# Designing a minibinder against GrpE

This site on the protein GrpE, from the Patescibacteria group, poses a problem of mixed chemistry. It spans a helical stretch and a region of strands and loops, where nonpolar side chains lie among charged groups and exposed backbone. A binder must cover the oily surfaces without depriving the polar groups of hydrogen-bond partners.

Target sequence: MTKTNKTKKAISKTKDIATKSTIQSLQDRLNRSLADYANLEKRIENQRQLYATLAVTSLFDKLLTVLDDFFVVQNNIKNQGLDMALQKLSKFLASEGLEEIEAVGCQFDPATMDCVEVIRGKNNHVLAVRQKGYKLNGQIIRPVKVVVGQSNKKIQKS

The starting binder has 74 residues and three helices: MTIRDEMREMLREQRERYLRLFGGPDSEAARAWLANVDRAMRIVNGDGPPNEPFPAALLASFNREALRRRARRR

Predicted starting complex, target first:
């Protein structure tokens, strides 16, 4: 009787400890899964923002190409009516949040500019604009294509 | 080819292009641009900090290249 009672208590206590250990292990795995889920949610949101930016830039790509063509025509045709129409168009686009990025005379900034040519000149400065860049409501949708200066730098032979 | 694979390819091409344009990685302009490429690669791989935006200049280059590739017929 006494031996059997001690054995029952030992088995019951061992079962309670094992049950508590199992609960703790399940709780640890749940907490890990919640952390993994939170990290996945952050990654999905970052990807969503990337794809939204891609969609906006794709939508405006053709519009900006047409706008570039109008400025080429303006440079080739001296016409006050055309100048006034393009000024009105540019003002309207700006009121809708589409603004040209200023680059001439600025330092090269890879966040808003894409260098397409390097020539001898004022170091790390934009010497010319090859293609206008634009922001939509503060978001860069097309970078400025620029010529960047490298001062007194030895020109690489190859 | 996935959109991620296309972005990785574009980023490698941009890195090589800039190294050629500046004659190496050492100028201030080249260092700044290459840091953008490295940041963009981390974002594509899912290793970047949360909420880090993709560099706009590289994104615009990717969109133009992707549109040209789709416009070409077999």
């Amino acid at each position: 009787m006494t031996k059997t009672n001690k054995t029952k208590k030992a088995i019951s206590k061992t079962k309670d400890i094992a049950t508590k250990s199992t609960i703790q292990s399940l709780q640890d795995r749940l907490n890990r899964s919640l952390a993994d889920y939170a990290n996945l949610e952050k990654r999905i949101e970052n990807q969503r923002q990337l794809y939204a930016t891609l969609a906006v830039t794709s939508l405006f790509d053709k519009l900006l190409t047409v706008l570039d063509d109008f400025f080429v025509v303006q440079n080739n045709i001296k016409n006050q009516g055309l100048d006034m129409a393009l000024q009105k168009l540019s003002k309207f686009l700006a009121s809708e949040g589409l603004e040209e990025i200023e680059a001439v005379g600025c330092q090269f900034d890879p966040a808003t500019m894409d260098c397409v040519e390097v020539i001898r000149g004022k170091n790390n400065h934009v010497l010319a604009v090859r293609q206008k860049g634009y922001k939509l409501n503060g978001q860069i949708i097309r970078p400025v294509k620029v010529v960047v200066g490298q001062s007194n730098k030895k020109i690489q032979k190859s | 080819m996935t959109i991620r694979d296309e972005m990785r390819e574009m980023l490698r091409e941009q890195r090589e292009r800039y190294l050629r344009l500046f004659g190496g990685p050492d100028s201030e302009a080249a260092r700044a641009w290459l840091a953008n490429v490295d940041r963009a690669m981390r974002i594509v791989n899912g290793d970047g900090p949360p909420n880090e935006p993709f560099p706009a200049a590289l994104l615009a280059s990717f969109n133009r290249e992707a549109l040209r590739r789709r416009a070409r017929r077999r």

Every structure and binding outcome here is computed rather than measured. Each mutant is made from the running best and compared with it, and all edits are to the binder.

## Mutant 1: position 33

In terms of predicted binding, lysine in place of Trp33 is a large step backward from the starting design. The tryptophan, in helix 2, packs against target Pro110, whereas the mutant yields no reliable model of the complex. An indole ring offers proline a broad, flat face, which a flexible, charged lysine presumably cannot supply. The starting design stays.

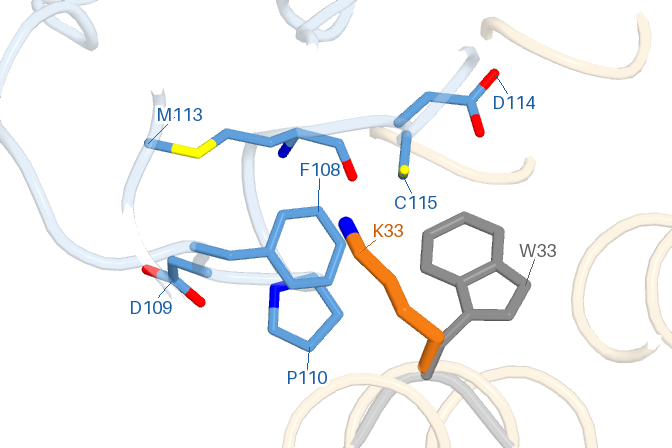
Lysine in place of Trp33, overlaid on the earlier pose near target Pro110, with the old side chain gray, the new one orange and target residues blue. In every panel, a dashed line is a polar contact in that particular model; the text counts only contacts that most of the models share.

## Mutant 2: positions 4 and 57

With glutamine in place of Arg4 and threonine in place of Ala57, the computed outcome is positive for binding. In helix 1, Arg4 lies against target Gln47, which glutamine only grazes. In helix 3, threonine keeps alanine's contact with target Pro143, adds Thr112 and Met113, and hydrogen-bonds to the Pro110 backbone. A short hydroxyl-bearing side chain plausibly suits this loop, although neither edit is tested alone. Both are carried forward.

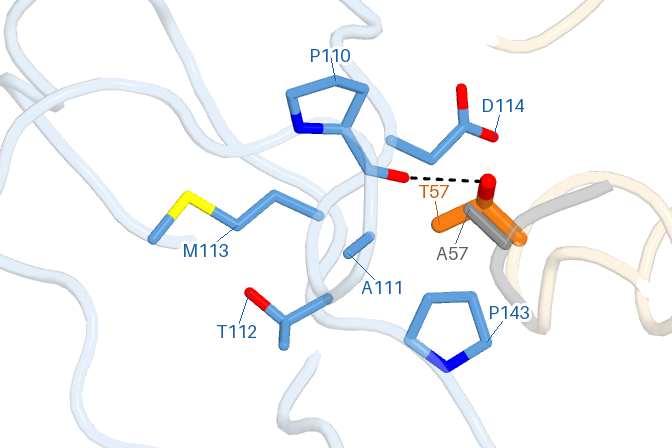
Threonine in place of Ala57, with target Pro110, Thr112, Met113 and Pro143.

## Mutant 3: positions 36 and 48

Introduced together, phenylalanine in place of Asn36 and alanine in place of Gly48 lower the predicted affinity. Asn36, in helix 2, hydrogen-bonds to the backbone of target Pro110, which phenylalanine's side chain cannot do. The binder adopts a different pose, with the ring against target Val66, Leu67, Phe70 and Leu89, suggesting that a competing oily patch attracts it. Loop position 48 makes no steady contact in either form. Neither edit is kept.

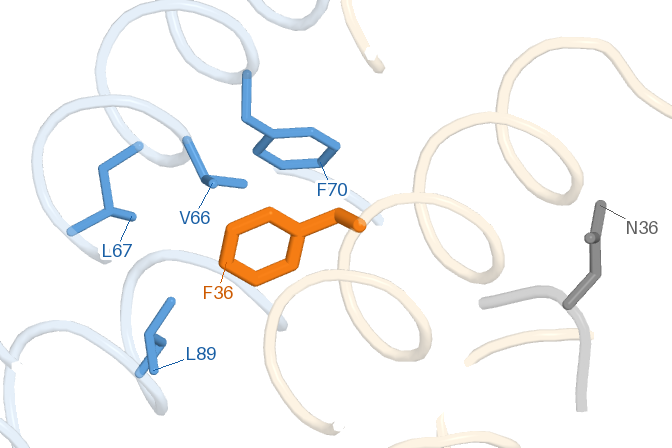
Phenylalanine in place of Asn36 beside target Val66, Leu67, Phe70 and Leu89, with the old binder overlaid on the new pose.

## Mutant 4: positions 28 and 29

The mutant with glutamine in place of Glu28 and leucine in place of Ala29 falls far short of the running best in the prediction. Both positions are in helix 2. Glutamine preserves the hydrogen bond to target Asn124, while leucine reaches beyond target Phe108 to Asn124, Val148 and Gln150. Binder Phe22 loses its own contacts with Val148 and Gln150, so leucine may be displacing a useful neighbor. The pair is discarded.

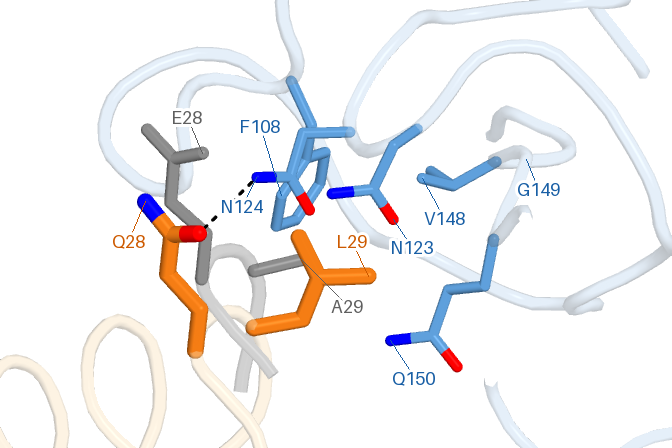
Glutamine in place of Glu28 and leucine in place of Ala29, with target Phe108, Asn124, Val148 and Gln150.

## Mutant 5: positions 18 and 23

With arginine in place of Tyr18 and lysine in place of Gly23, the binder is expected to bind much worse. Tyr18, in helix 1, packs on target Phe108 and Cys115 and hydrogen-bonds to Asp114 and the Cys115 backbone. Arginine keeps the backbone bond and forms a salt bridge with Asp114, but the packing disappears, as does binder Arg17's bridge to the same aspartate. The new charge thus seems merely to replace an existing one. Lys23, in a loop, touches target Gln156. Neither edit survives.

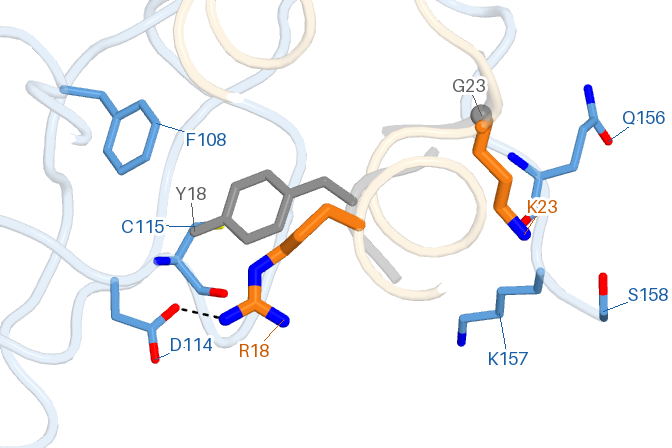
Arginine in place of Tyr18 and lysine in place of Gly23, with target Phe108, Asp114, Cys115 and Gln156.

## Mutant 6: positions 21 and 57

For predicted binding, phenylalanine in place of Leu21 with arginine in place of Thr57 is a major setback. Leu21, in helix 1, rests on target Cys115 and Val116, and Thr57 fits against the Pro110 loop. Both replacements are larger and might crowd these surfaces, but no dependable pose emerges to show which matters. The running best is unchanged.

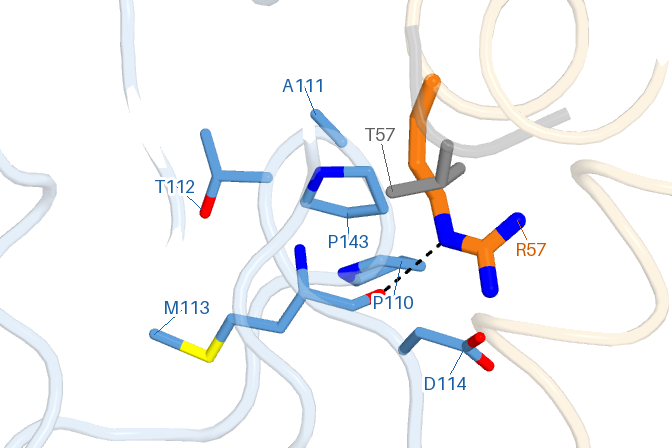
Arginine in place of Thr57, with target Pro110, Thr112, Met113 and Pro143.

## Mutant 7: positions 21 and 23

Computed against the running best, glutamine in place of Leu21 with aspartate in place of Gly23 is negative for binding. Aspartate forms a salt bridge with target Lys153, and Gln21 bonds to that lysine through its backbone. However, leucine's packing on target Cys115 and Val116 is gone. An exposed ion pair, competing with water, probably cannot repay the lost nonpolar contact. Both edits are dropped.

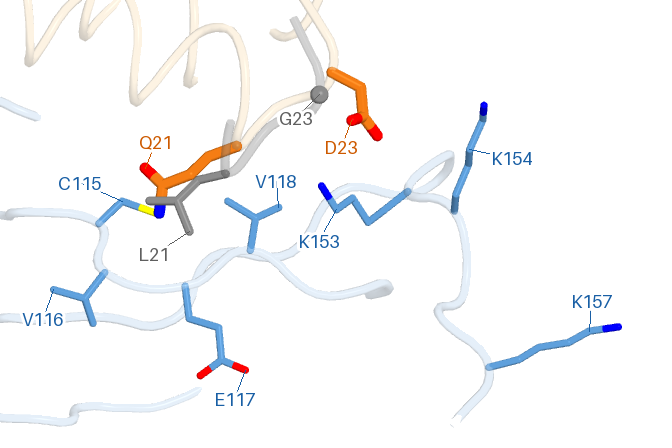
Glutamine in place of Leu21 and aspartate in place of Gly23, with target Cys115, Val116 and Lys153.

## Mutant 8: position 61

Introduced into helix 3, methionine in place of Ser61 improves the predicted affinity. Serine scarcely reaches target Asp114, whereas methionine packs against both Asp114 and Pro143, apparently filling vacant space. Nearby, binder Thr57 trades packing on target Thr112 and Met113 for hydrogen bonds to the backbone of Ala111 and Thr112. This edit is made alone, so the gain belongs to it, and it joins the running best.

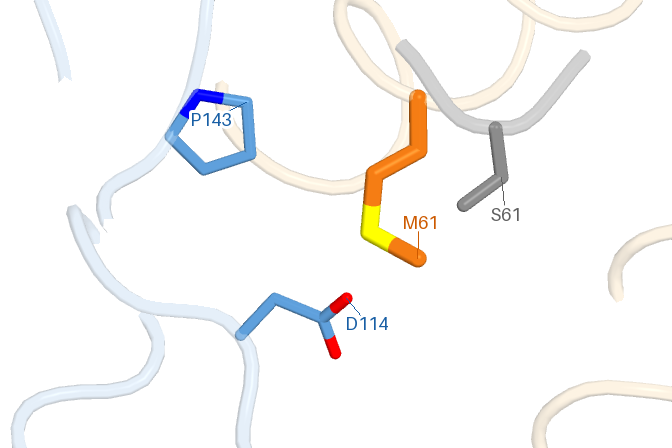
Methionine in place of Ser61, with target Asp114 and Pro143.

## Mutant 9: positions 28 and 43

The mutant with isoleucine in place of Glu28 and leucine in place of Ile43 roughly matches the running best in modelled binding. Isoleucine still touches target Asn124 but lacks glutamate's hydrogen bond, which therefore looks dispensable. Leu43, later in helix 2, keeps a backbone bond to target Asn46 while losing the packing there. The edits are not adopted.

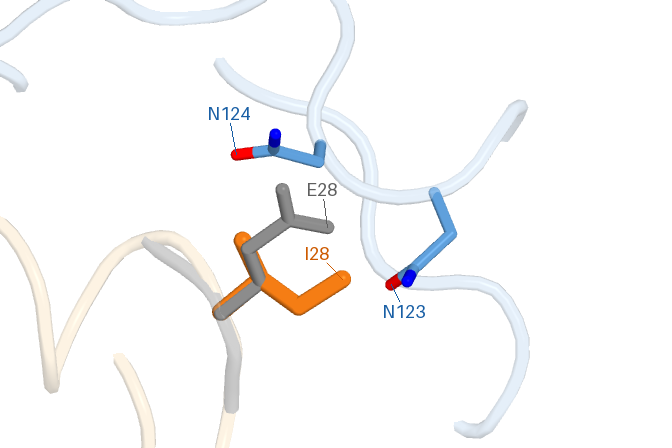
Isoleucine in place of Glu28, with target Asn123 and Asn124.

## Mutant 10: positions 28 and 63

With proline in place of Glu28 and arginine in place of Asn63, the binder is predicted to bind better. Proline packs on target Asn124, and binder Ala29 gains a backbone hydrogen bond to that residue. Proline often suits the start of a helix and may steady helix 2. In helix 3, Asn63 bonds to the backbone of target Thr53; the longer arginine bonds to that of Gln49 instead and still covers Leu54. The credit cannot be divided, and both edits are carried forward.

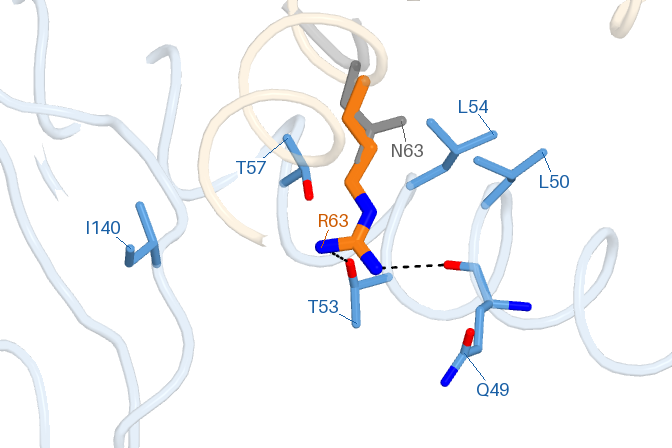
Arginine in place of Asn63, with target Gln49, Thr53 and Leu54.

## Mutant 11: positions 33 and 57

In terms of predicted binding, leucine in place of Trp33 with glutamine in place of Thr57 is a step backward. Leucine touches target Phe108 rather than Pro110 and Asp114. Glutamine bonds to the backbone of target Pro110 and Met113 but gives up Ala111, Thr112 and Pro143. The pose shifts, and binder Tyr18 loses its hold on target Phe108 and Cys115, suggesting that these neighboring contacts depend on one another. The running best stands.

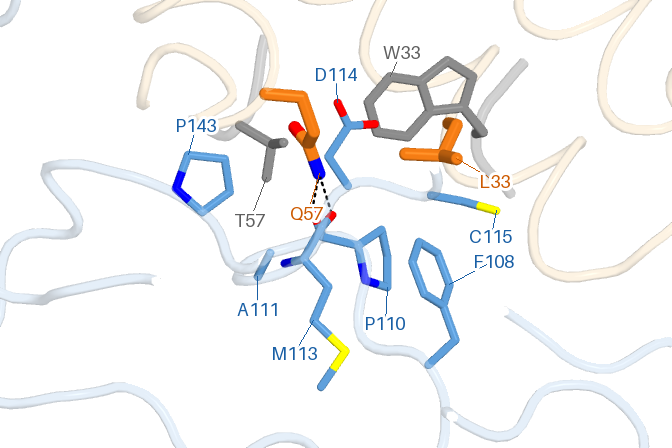
Leucine in place of Trp33 and glutamine in place of Thr57, with target Phe108, Pro110, Met113 and Asp114.

## Mutant 12: positions 18 and 61

For phenylalanine in place of Tyr18 and proline in place of Met61, the computed outcome is strongly negative for binding. The binder docks differently, with Phe18 on target Leu82 and Pro61 making no lasting contact. Phenylalanine lacks the hydroxyl for bonding to target Asp114 and Cys115, while proline removes methionine's packing and may distort helix 3. Either could explain the result, and neither is kept.

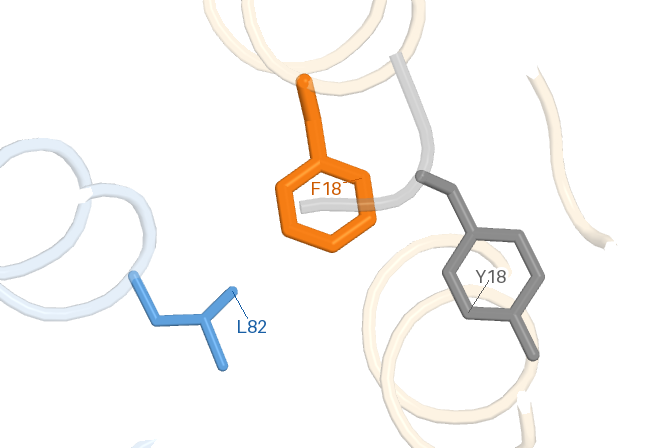
Phenylalanine in place of Tyr18 beside target Leu82, with the old binder overlaid on the new pose.

## Mutant 13: positions 36 and 60

Introduced together, phenylalanine in place of Asn36 and threonine in place of Ala60 sharply reduce the predicted affinity. Asn36 now only brushes target Pro110, while Ala60, in helix 3, sits against target Ile140 and Ile141. No trustworthy pose is found for the mutant. Threonine's branch may not fit, but Phe36 also accompanied the loss in mutant 3, so the cause is unresolved. Both edits are set aside.

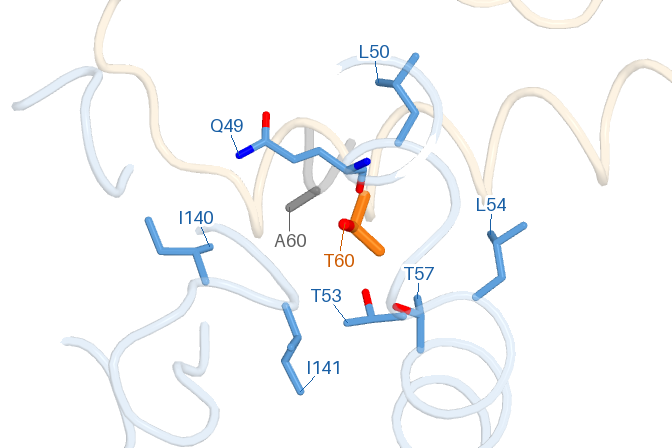
Threonine in place of Ala60, overlaid on the earlier pose near target Ile140 and Ile141.

## Mutant 14: positions 3 and 63

The mutant with tryptophan in place of Ile3 and tryptophan in place of Arg63 is computed to be about level with the running best. Position 3, in helix 1, exchanges target Tyr51 for Leu50. Trp63 covers target Leu50, Thr53 and Leu54, and bonds to the backbone of Leu50 rather than Gln49. This helical surface seems to accept bulk without rewarding it, and the running best stays.

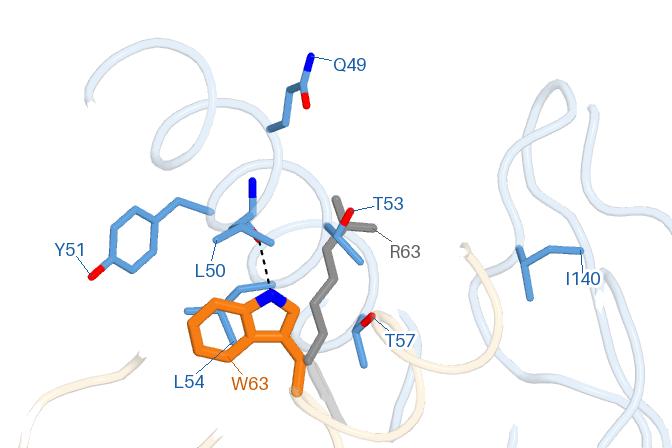
Tryptophan in place of Arg63, with target Gln49, Leu50, Thr53 and Leu54.

## Mutant 15: positions 49 and 63

With alanine in place of Pro49 and proline in place of Arg63, the binder is expected to bind about equally well. Loop position 49 has no steady target contact in either form. Pro63 loses the hydrogen bond to target Gln49 but still touches Leu54. Binder Phe54 and Leu59 gain packing on the target helix, perhaps compensating. Neither edit is taken up.

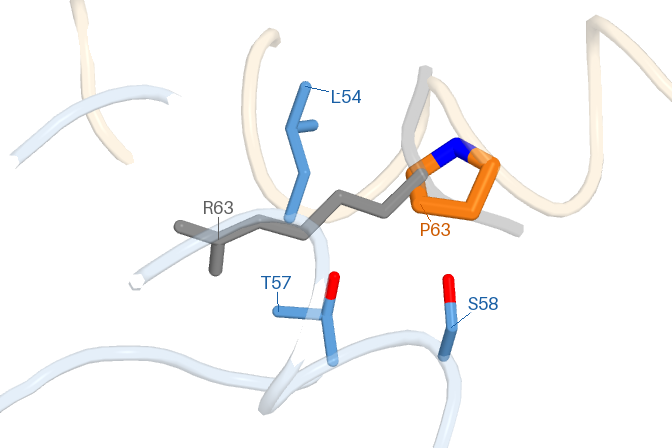
Proline in place of Arg63 near target Leu54, with the old binder overlaid on the new pose.

## Mutant 16: positions 29 and 63

For predicted binding, phenylalanine in place of Ala29 with threonine in place of Arg63 is a large loss. Threonine packs on target Leu54 and Thr57, at a position that has tolerated very different residues. Suspicion therefore falls on Phe29, which extends to target Val148 while binder Phe22 loses Val148 and Gln150, just as in mutant 4. The pair is rejected.

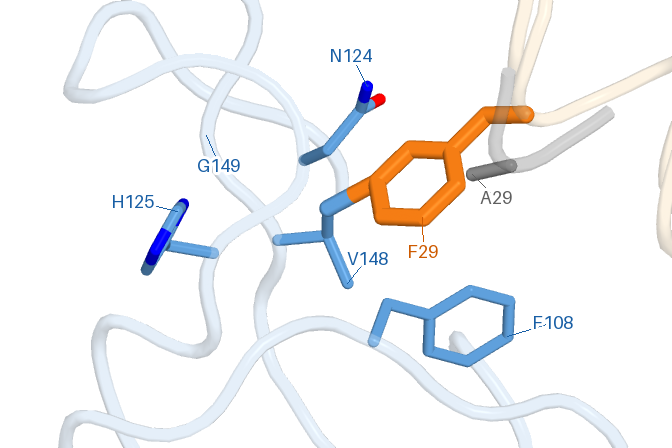
Phenylalanine in place of Ala29, with target Phe108, Asn124 and Val148.

## Mutant 17: position 22

Computed against the running best, glutamine in place of Phe22 is far worse for binding. The phenylalanine, in helix 1, packs on target Cys115, Val118 and Val148, and its backbone bonds to Gln150. Glutamine only skims target Val118 and Lys153, and binder Tyr18 loses contact with target Phe108. A polar amide appears unable to replace the ring on this nonpolar patch, so Phe22 stays.

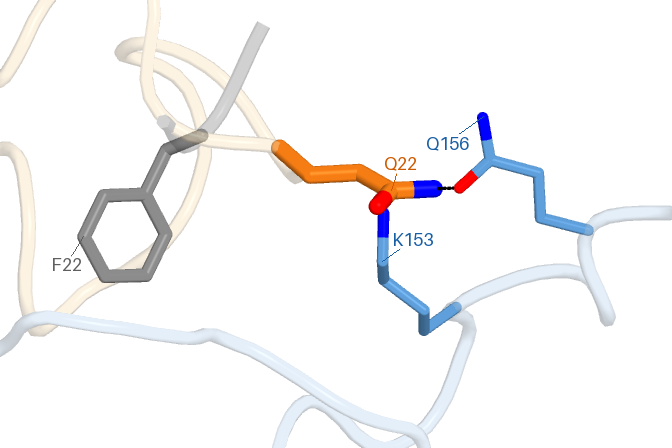
Glutamine in place of Phe22 near target Lys153 and Gln156, with the old binder overlaid on the new pose.

## The final design

The overall best is mutant 10, which carries Gln4, Pro28, Thr57, Met61 and Arg63. It is predicted to bind far better than the starting design, with a confidently modelled interface.

Final sequence: MTIQDEMREMLREQRERYLRLFGGPDSPAARAWLANVDRAMRIVNGDGPPNEPFPATLLAMFRREALRRRARRR

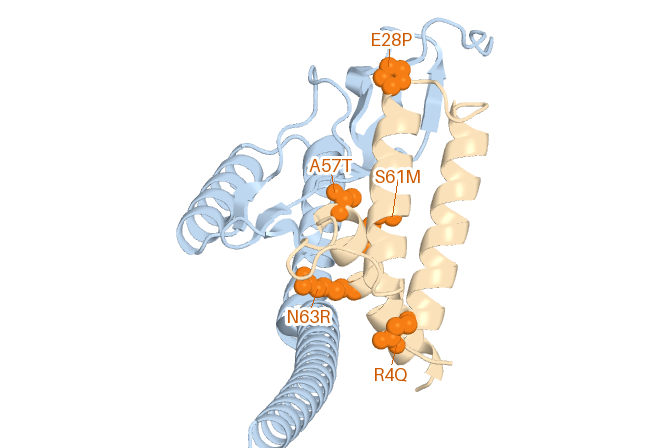
The whole final complex, with the target pale blue, the binder pale orange and side chains that differ from the start as orange spheres.

## What this target wants

The predictions favor close coverage of the target's strands and loops. Single edits give the clearest evidence: binder Phe22 on the target's Cys115, Val118 and Val148 patch, Trp33 against target Pro110, and Met61 reaching target Asp114 and Pro143.

Paired edits suggest the rest. Binder position 18 favors tyrosine, which both packs and hydrogen-bonds, and position 21 favors leucine. Position 57 suits a short hydrogen-bond donor such as threonine, facing the target's loop backbone. Alanine is the safest choice at position 29 and, less certainly, at 60. Positions 28 and 63 accept varied side chains, with proline and arginine the favored pair.

The predictions argue against polar replacements for the aromatic anchors, phenylalanine at position 36, bulk at 29 that displaces Phe22, and salt bridges gained at the expense of nonpolar packing.